The target was the cobalamin biosynthesis protein CbiX from Tumebacillus.

Target sequence: MTTTGILLVAHGSIVPGAEADVEQLARFLRAATGIPTVEIGYLEYTEPSLQAAVKVCLAQGLTDLLVVPYFLTDGYLCKKALRIVREALGGTDLLLYETNPLGGAPELIEAMLEAVARAERV

Starting minibinder sequence: MTKLEQLEFSYGVLMKQFGRLTADTEKAKKMGKPKEEIDSLAEMVVKLAILIEETAEMIKEAN

Here is the predicted structure of the unmutated complex.
């Protein structure tokens, strides 16, 4: 039986209330995909950390985890965030899929849904 | 939502992201973060500026 969760991975921000945008995206993804487990982890500044978010995912009885980087580019920080997630998941039976980073483009919702459809097993 | 409404919503999101990312980049510089991290943030700021410009042009064309 396949039970899929989504982990949104973001940089974090020192600006108060910045997390609301990522939280709104998580709410949209739950509604659009029907996947109830959509968690958020932050690389810097904002809670929860990537490690804490992975811990929450592992507690959900998932078989598959789709990691979605909410970064404008596939740059150093995006790669750093994904390494941390992979390390935190090491030694588990959870099947890991990663999308390309999201560009924050005007068609963000369409890009997110297409990325989910194209996610590749890591 | 209409196409114009979608573009205006996206523009607002991009402008908020631009302001936040600019502040975070400035903080990273003041904290003495590694060059690779600051360069990665700056790259994202540039990408946002381009997307904002493109979205503004689409709004003008839709009007």

Structures and binding changes alike came from computer modelling of the interface, not from measurement.

The first trial, M44Q, left predicted binding about unchanged. In the binder's second helix, Met44 had rested against the target's Phe71, Leu72 and Leu77. Glutamine lay against Leu72 and Thr73 instead and hydrogen-bonded to the Leu72 backbone, so a polar contact may have made up for lost hydrophobic packing. The starting design remained the parent, the best design so far and the basis for the next swap.

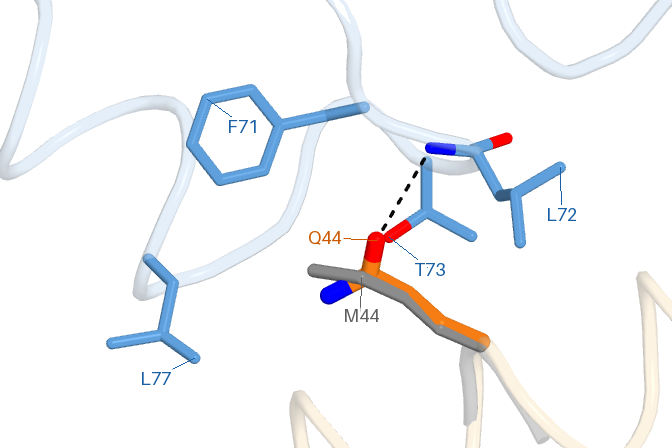
M44Q, with the old side chain in gray, the new one in orange, and target residues Phe71, Leu72, Thr73 and Leu77 in blue. These views use one predicted model apiece and draw its polar contacts as dashes; the discussion ignores those that don't recur across predictions.

L41Q was predicted to impair binding severely. Leu41, also in the binder's second helix, had touched the target's Leu77. The variant could not be placed reliably on the target, so its contacts were unknown, but a polar amide may have been a poor neighbor for that leucine.

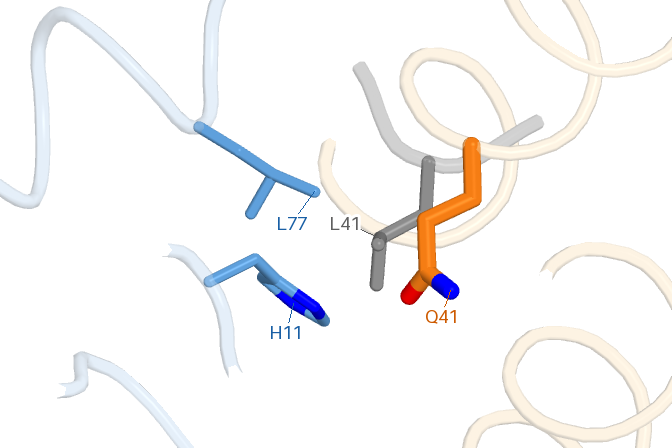
L41Q beside target residues His11 and Leu77.

With E43D, computed binding went down. The binder's Glu43 had reached from the second helix to the target's Thr73. Aspartate keeps the charge but is one carbon shorter and perhaps fell short, though there was no dependable model of the complex to confirm this.

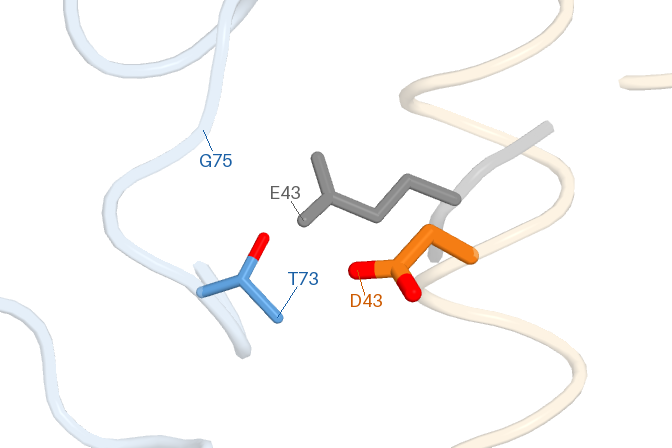
E43D with the target's Thr73 and Gly75.

E43R, at the same position, reduced predicted binding sharply, and the binder's placement was again uncertain. Arginine is longer than glutamate and opposite in charge. Together, the two swaps suggested that both length and charge mattered beside the target's Thr73.

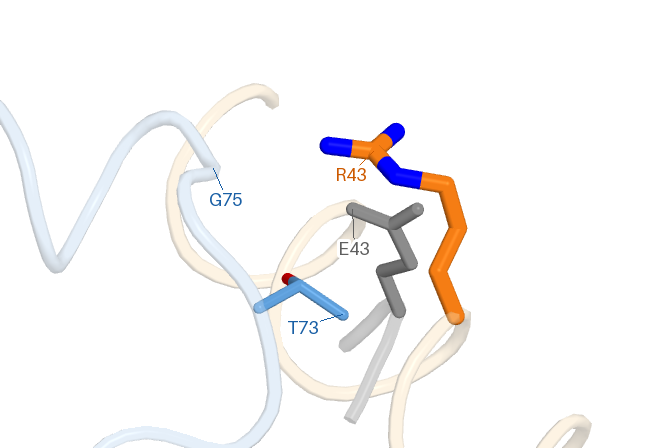
E43R with the target's Thr73 and Gly75.

K33N was predicted to impair binding. From the loop between the binder's helices, Lys33 had formed a salt bridge with the target's Glu44. The variant's geometry was unresolved, but a short, neutral asparagine could not have supplied that charge pairing.

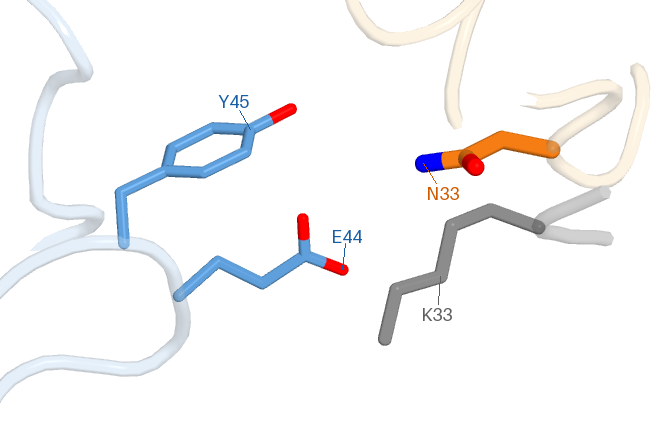
K33N near target residues Glu44 and Tyr45.

Computed binding fell steeply with K33T. Threonine also removed the charge facing the target's Glu44, and its branched side chain may have strained the loop. Without a trustworthy structure, the larger penalty remained unexplained.

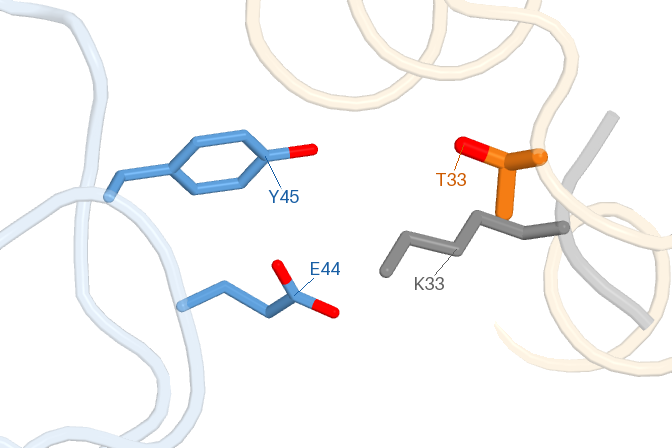
K33T near target residues Glu44 and Tyr45.

L14Y was predicted to improve binding greatly. In the binder's first helix, Leu14 had leaned on the target's Pro106. Tyrosine lay against the target's Leu108 and hydrogen-bonded to the backbone of Ala105. A ring tipped with a hydroxyl plausibly suited this site, which offers both hydrophobic surface and exposed backbone. Along the same helix, binder Gln6 gained a hydrogen bond to the backbone of target Glu110, and binder Leu7 met target Pro106 and Glu107. This variant became the parent.

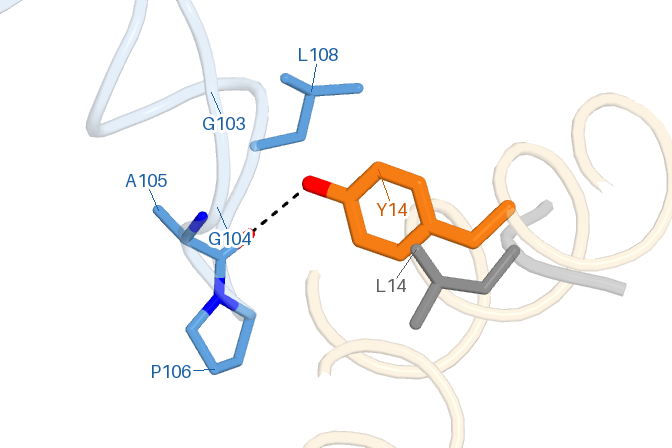
L14Y among the target's Gly103, Gly104, Ala105, Pro106 and Leu108.

E37H made little difference to computed binding and was not kept. Glu37, in the binder's second helix, had formed a salt bridge with the target's Lys80 while sitting near the like charge of its Glu44. Histidine hydrogen-bonded to Glu44 and preserved contact with target Tyr76 and Leu77. Relief from repulsion may have balanced the lost bridge.

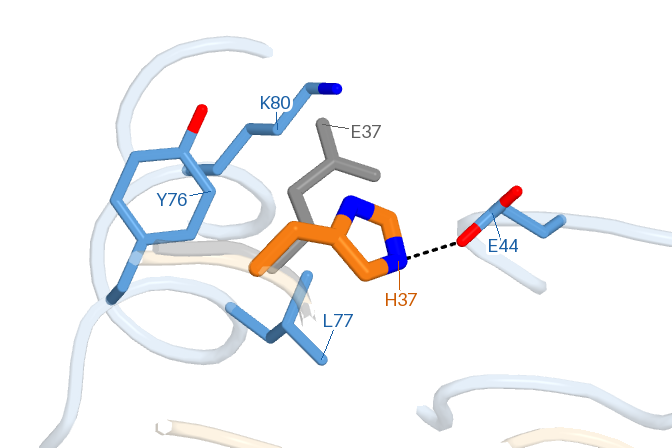
E37H with target residues Glu44, Tyr76, Leu77 and Lys80.

Predicted binding was greatly reduced by D24E. In the binder's first helix, Asp24 had nestled against the target's Ser13, hydrogen-bonding to it and to the backbone of Ile14. The variant gave no reliable bound arrangement. Hydrogen bonds depend on distance and angle, so one extra carbon probably spoiled the fit despite the conserved charge.

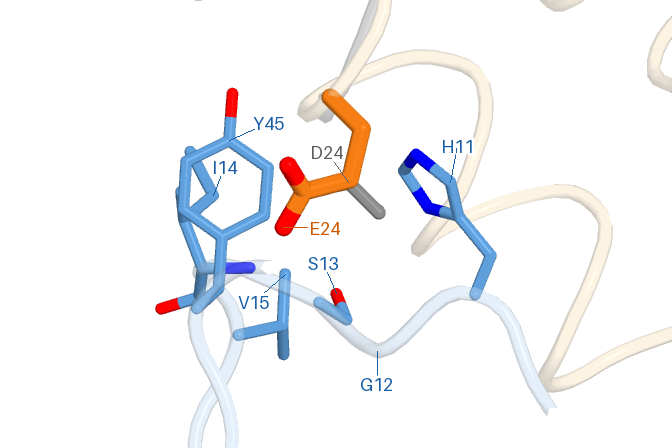
D24E laid onto the parent's pose, with target residues including Ser13, Ile14 and Tyr45.

Computed binding went up with K16R+K27Y, both in the binder's first helix. Arg16 maintained lysine's salt bridge to the target's Asp21, and Tyr27, like the lysine before it, lay against the target's Ile14 and Tyr45. An aromatic ring may have covered those side chains better, or arginine may have paired better with the carboxylate, but neither swap was tested alone. Although binder Glu37 lost its bridge to target Lys80, the pair was carried forward in the new parent.

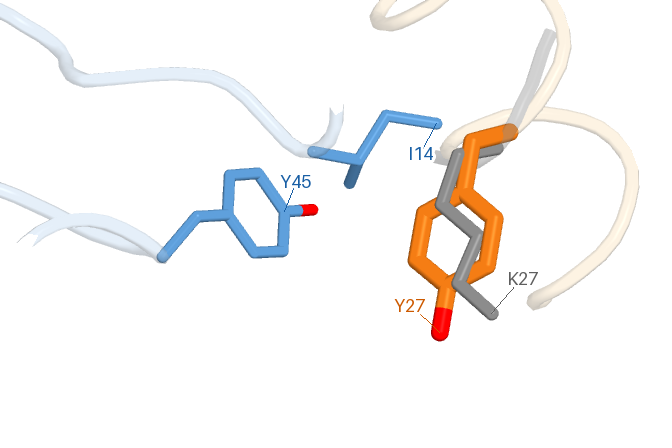
K27Y beside the target's Ile14 and Tyr45.

S10K was predicted to impair binding badly. Ser10, in the binder's first helix, had hydrogen-bonded to the target backbone at Pro106 and Leu108, whereas lysine found no lasting partner. The binder's Met1 and Lys3 also lost their contacts, suggesting that the long side chain pushed this end of the helix away.

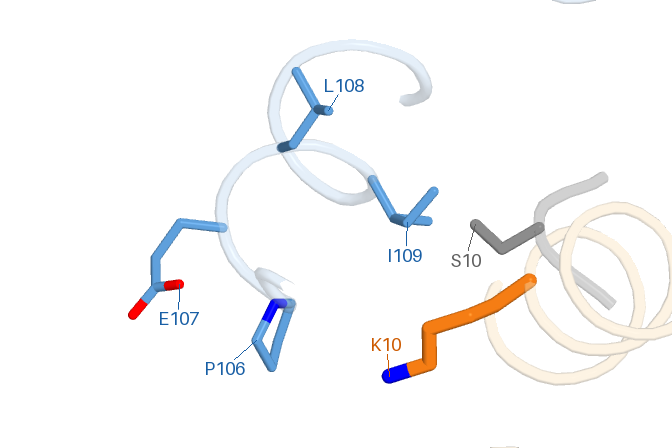
S10K with target residues Pro106, Glu107, Leu108 and Ile109.

S10I+S40E reduced predicted binding. The binder's Ile10 touched the target's Leu108 but had no hydroxyl to make serine's hydrogen bonds. In the second helix, binder Glu40 kept Ser40's contacts with target Leu77 and added others, including hydrogen bonds to Thr73 and the Tyr76 backbone. The loss of Ser10 may have outweighed these additions, in line with the previous trial, but the two effects could not be separated.

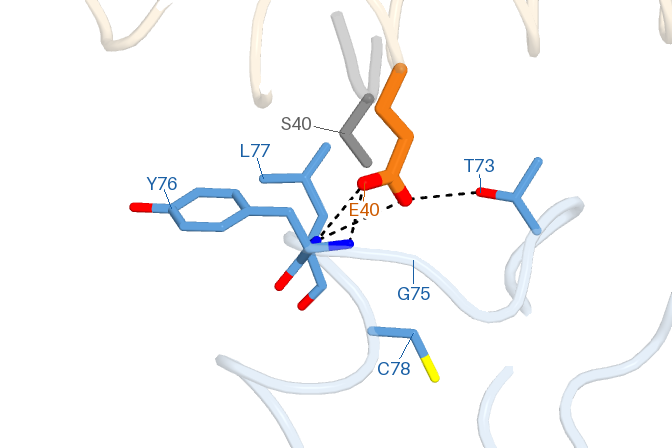
S40E among the target's Thr73, Gly75, Tyr76, Leu77 and Cys78.

Predicted binding was improved by L51S. Leu51, in the binder's second helix, had covered the target's Gly104, Ala105 and Pro106. Serine sat against Gly104 alone and hydrogen-bonded to its backbone, while binder Tyr14 also gained contact with that glycine. Glycine leaves its backbone accessible, which probably favored a small polar partner. The swap joined the parent.

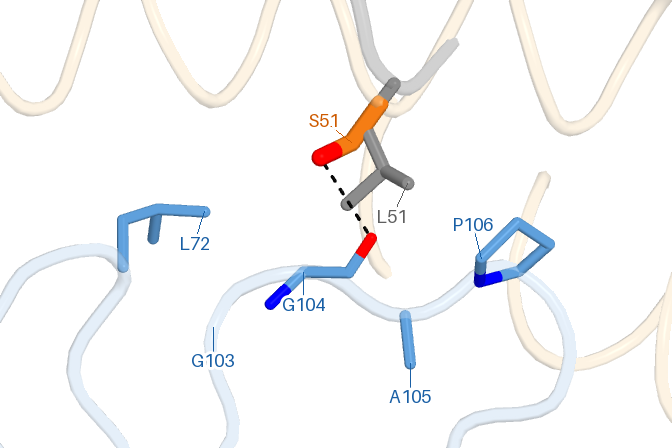
L51S with target residues Leu72, Gly103, Gly104, Ala105 and Pro106.

With V13I, computed binding held about level, and the parent kept valine. Either side chain at this first-helix position touched the target's Asp21 and Leu108, so the extra carbon apparently fitted without adding anything useful.

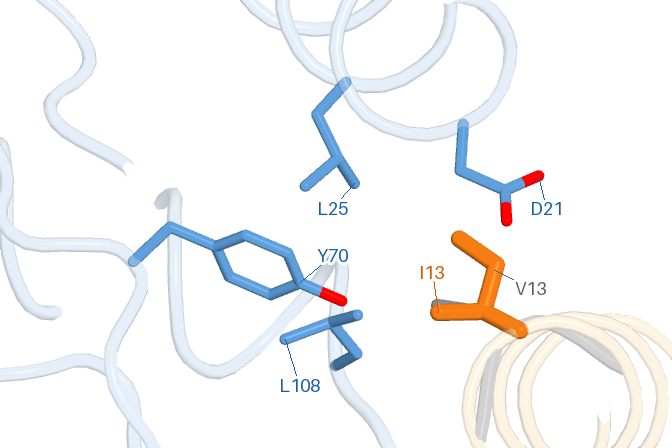
V13I near the target's Asp21, Leu25, Tyr70 and Leu108.

Q6F+Y14Q, both in the first helix, was predicted to impair binding. The binder's Phe6 gave up the hydrogen bond to the backbone of target Glu110 and made no stable contact in return. Binder Gln14 only grazed target Pro106, losing tyrosine's hold on Gly104, Ala105 and Leu108, and the bond from binder Gln17 to target Tyr70 also disappeared. Given the L14Y result, removing the ring likely contributed, though either swap could have carried a cost.

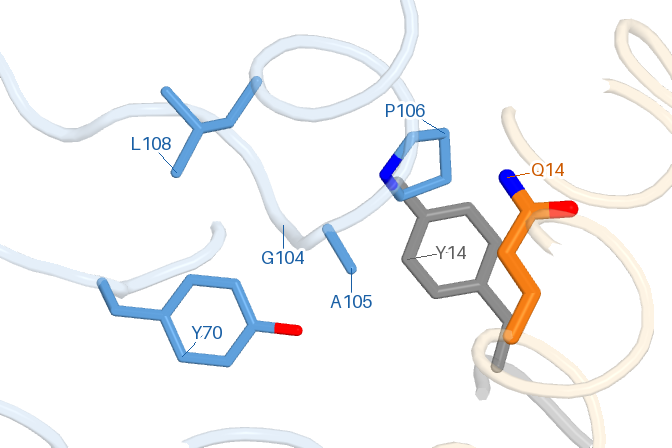
Y14Q with target residues Tyr70, Gly104, Ala105, Pro106 and Leu108.

Predicted binding was essentially unchanged by E36M, which was not adopted. Early in the binder's second helix, both glutamate and methionine lay against the target's Tyr76, suggesting that this contact did not depend on charge.

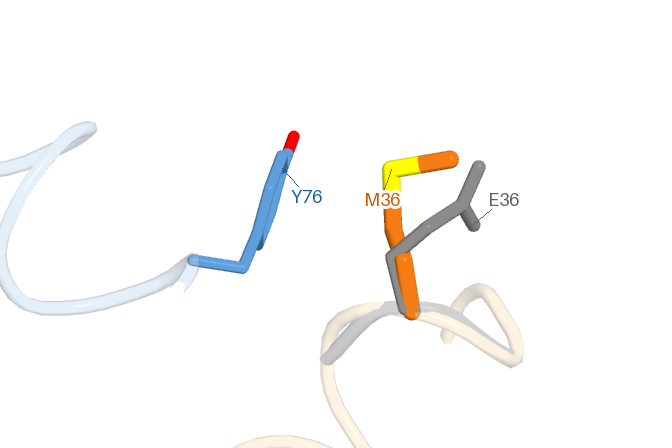
E36M beside the target's Tyr76.

Q6L+Q17L left computed binding about where it was. Both first-helix glutamines gave up hydrogen bonds, Gln6 to the backbone of target Glu110 and Gln17 to target Tyr70. Binder Leu6 settled against target Ile109, while binder Leu17 only brushed target Tyr70 and Leu72. New contacts, including a bond from binder Lys47 to the Leu72 backbone, may have compensated. The parent was retained.

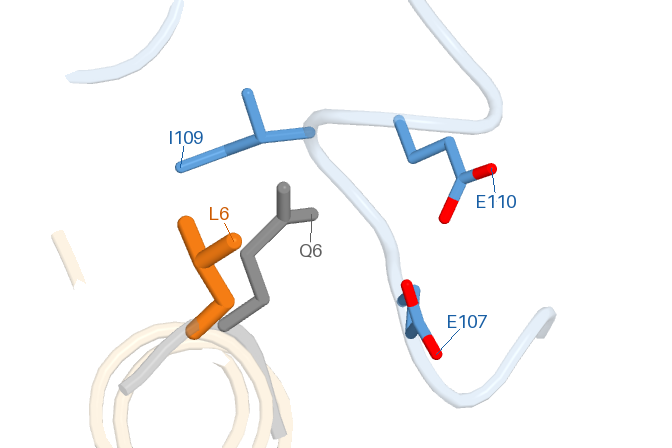
Q6L near target residues Glu107, Ile109 and Glu110.

L41G had no clear effect on predicted binding and was not carried forward. Glycine in the second helix kept only faint contact with the target's Leu77, but binder Asp24, Ser40 and Met44 gained contacts with target His11, Tyr76 and Phe71, respectively. The leucine thus seemed dispensable here. The penalty for L41Q may have come from introducing the amide, although that trial used an earlier parent.

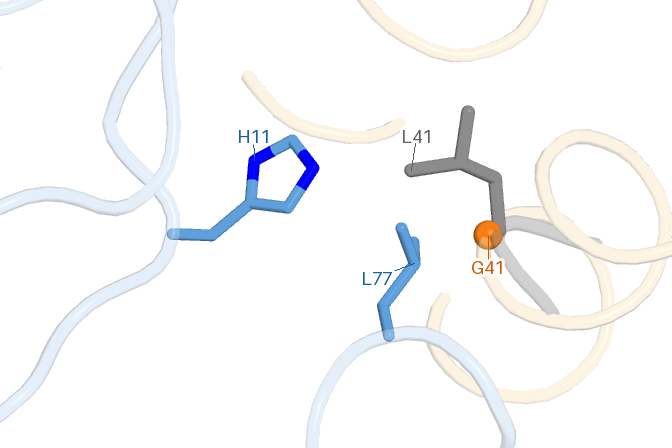
L41G beside target residues His11 and Leu77.

The best design overall carried L14Y+K16R+K27Y+L51S, and its predicted binding was greatly improved over the start.

Final sequence: MTKLEQLEFSYGVYMRQFGRLTADTEYAKKMGKPKEEIDSLAEMVVKLAISIEETAEMIKEAN

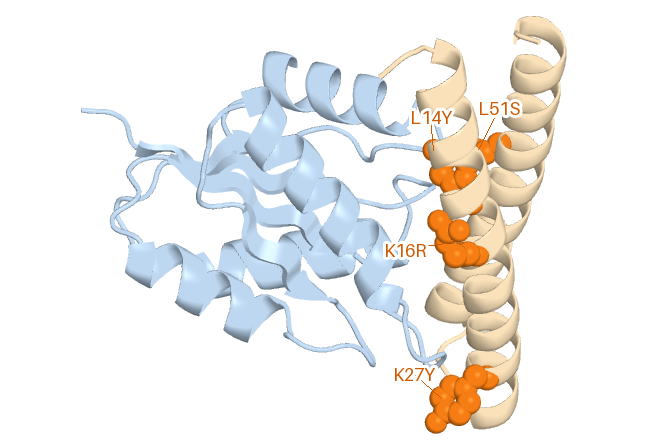
The final complex, with the target in pale blue, the binder in pale orange and the side chains that differ from the start as orange spheres.

Against this target, the predictions favored binder side chains that could hydrogen-bond to the target backbone from Gly104 to Leu108: small serines at positions 10 and 51, and a tyrosine at 14 that also supplied packing. Elsewhere they favored binder Asp24 against target Ser13 and Ile14, a positive Lys33 facing target Glu44, and Glu43 beside target Thr73. Binder Arg16 and Tyr27 were favored as a pair, facing the target's Asp21 and its Ile14 and Tyr45, respectively. Binder positions 13, 36, 37 and 44 tolerated the swaps tried, as did 6 and 17 when both became leucine. The predictions argued against bulk at 10, a longer acid at 24, loss of the lysine at 33, glutamine at 41, and a shorter or positive side chain at 43.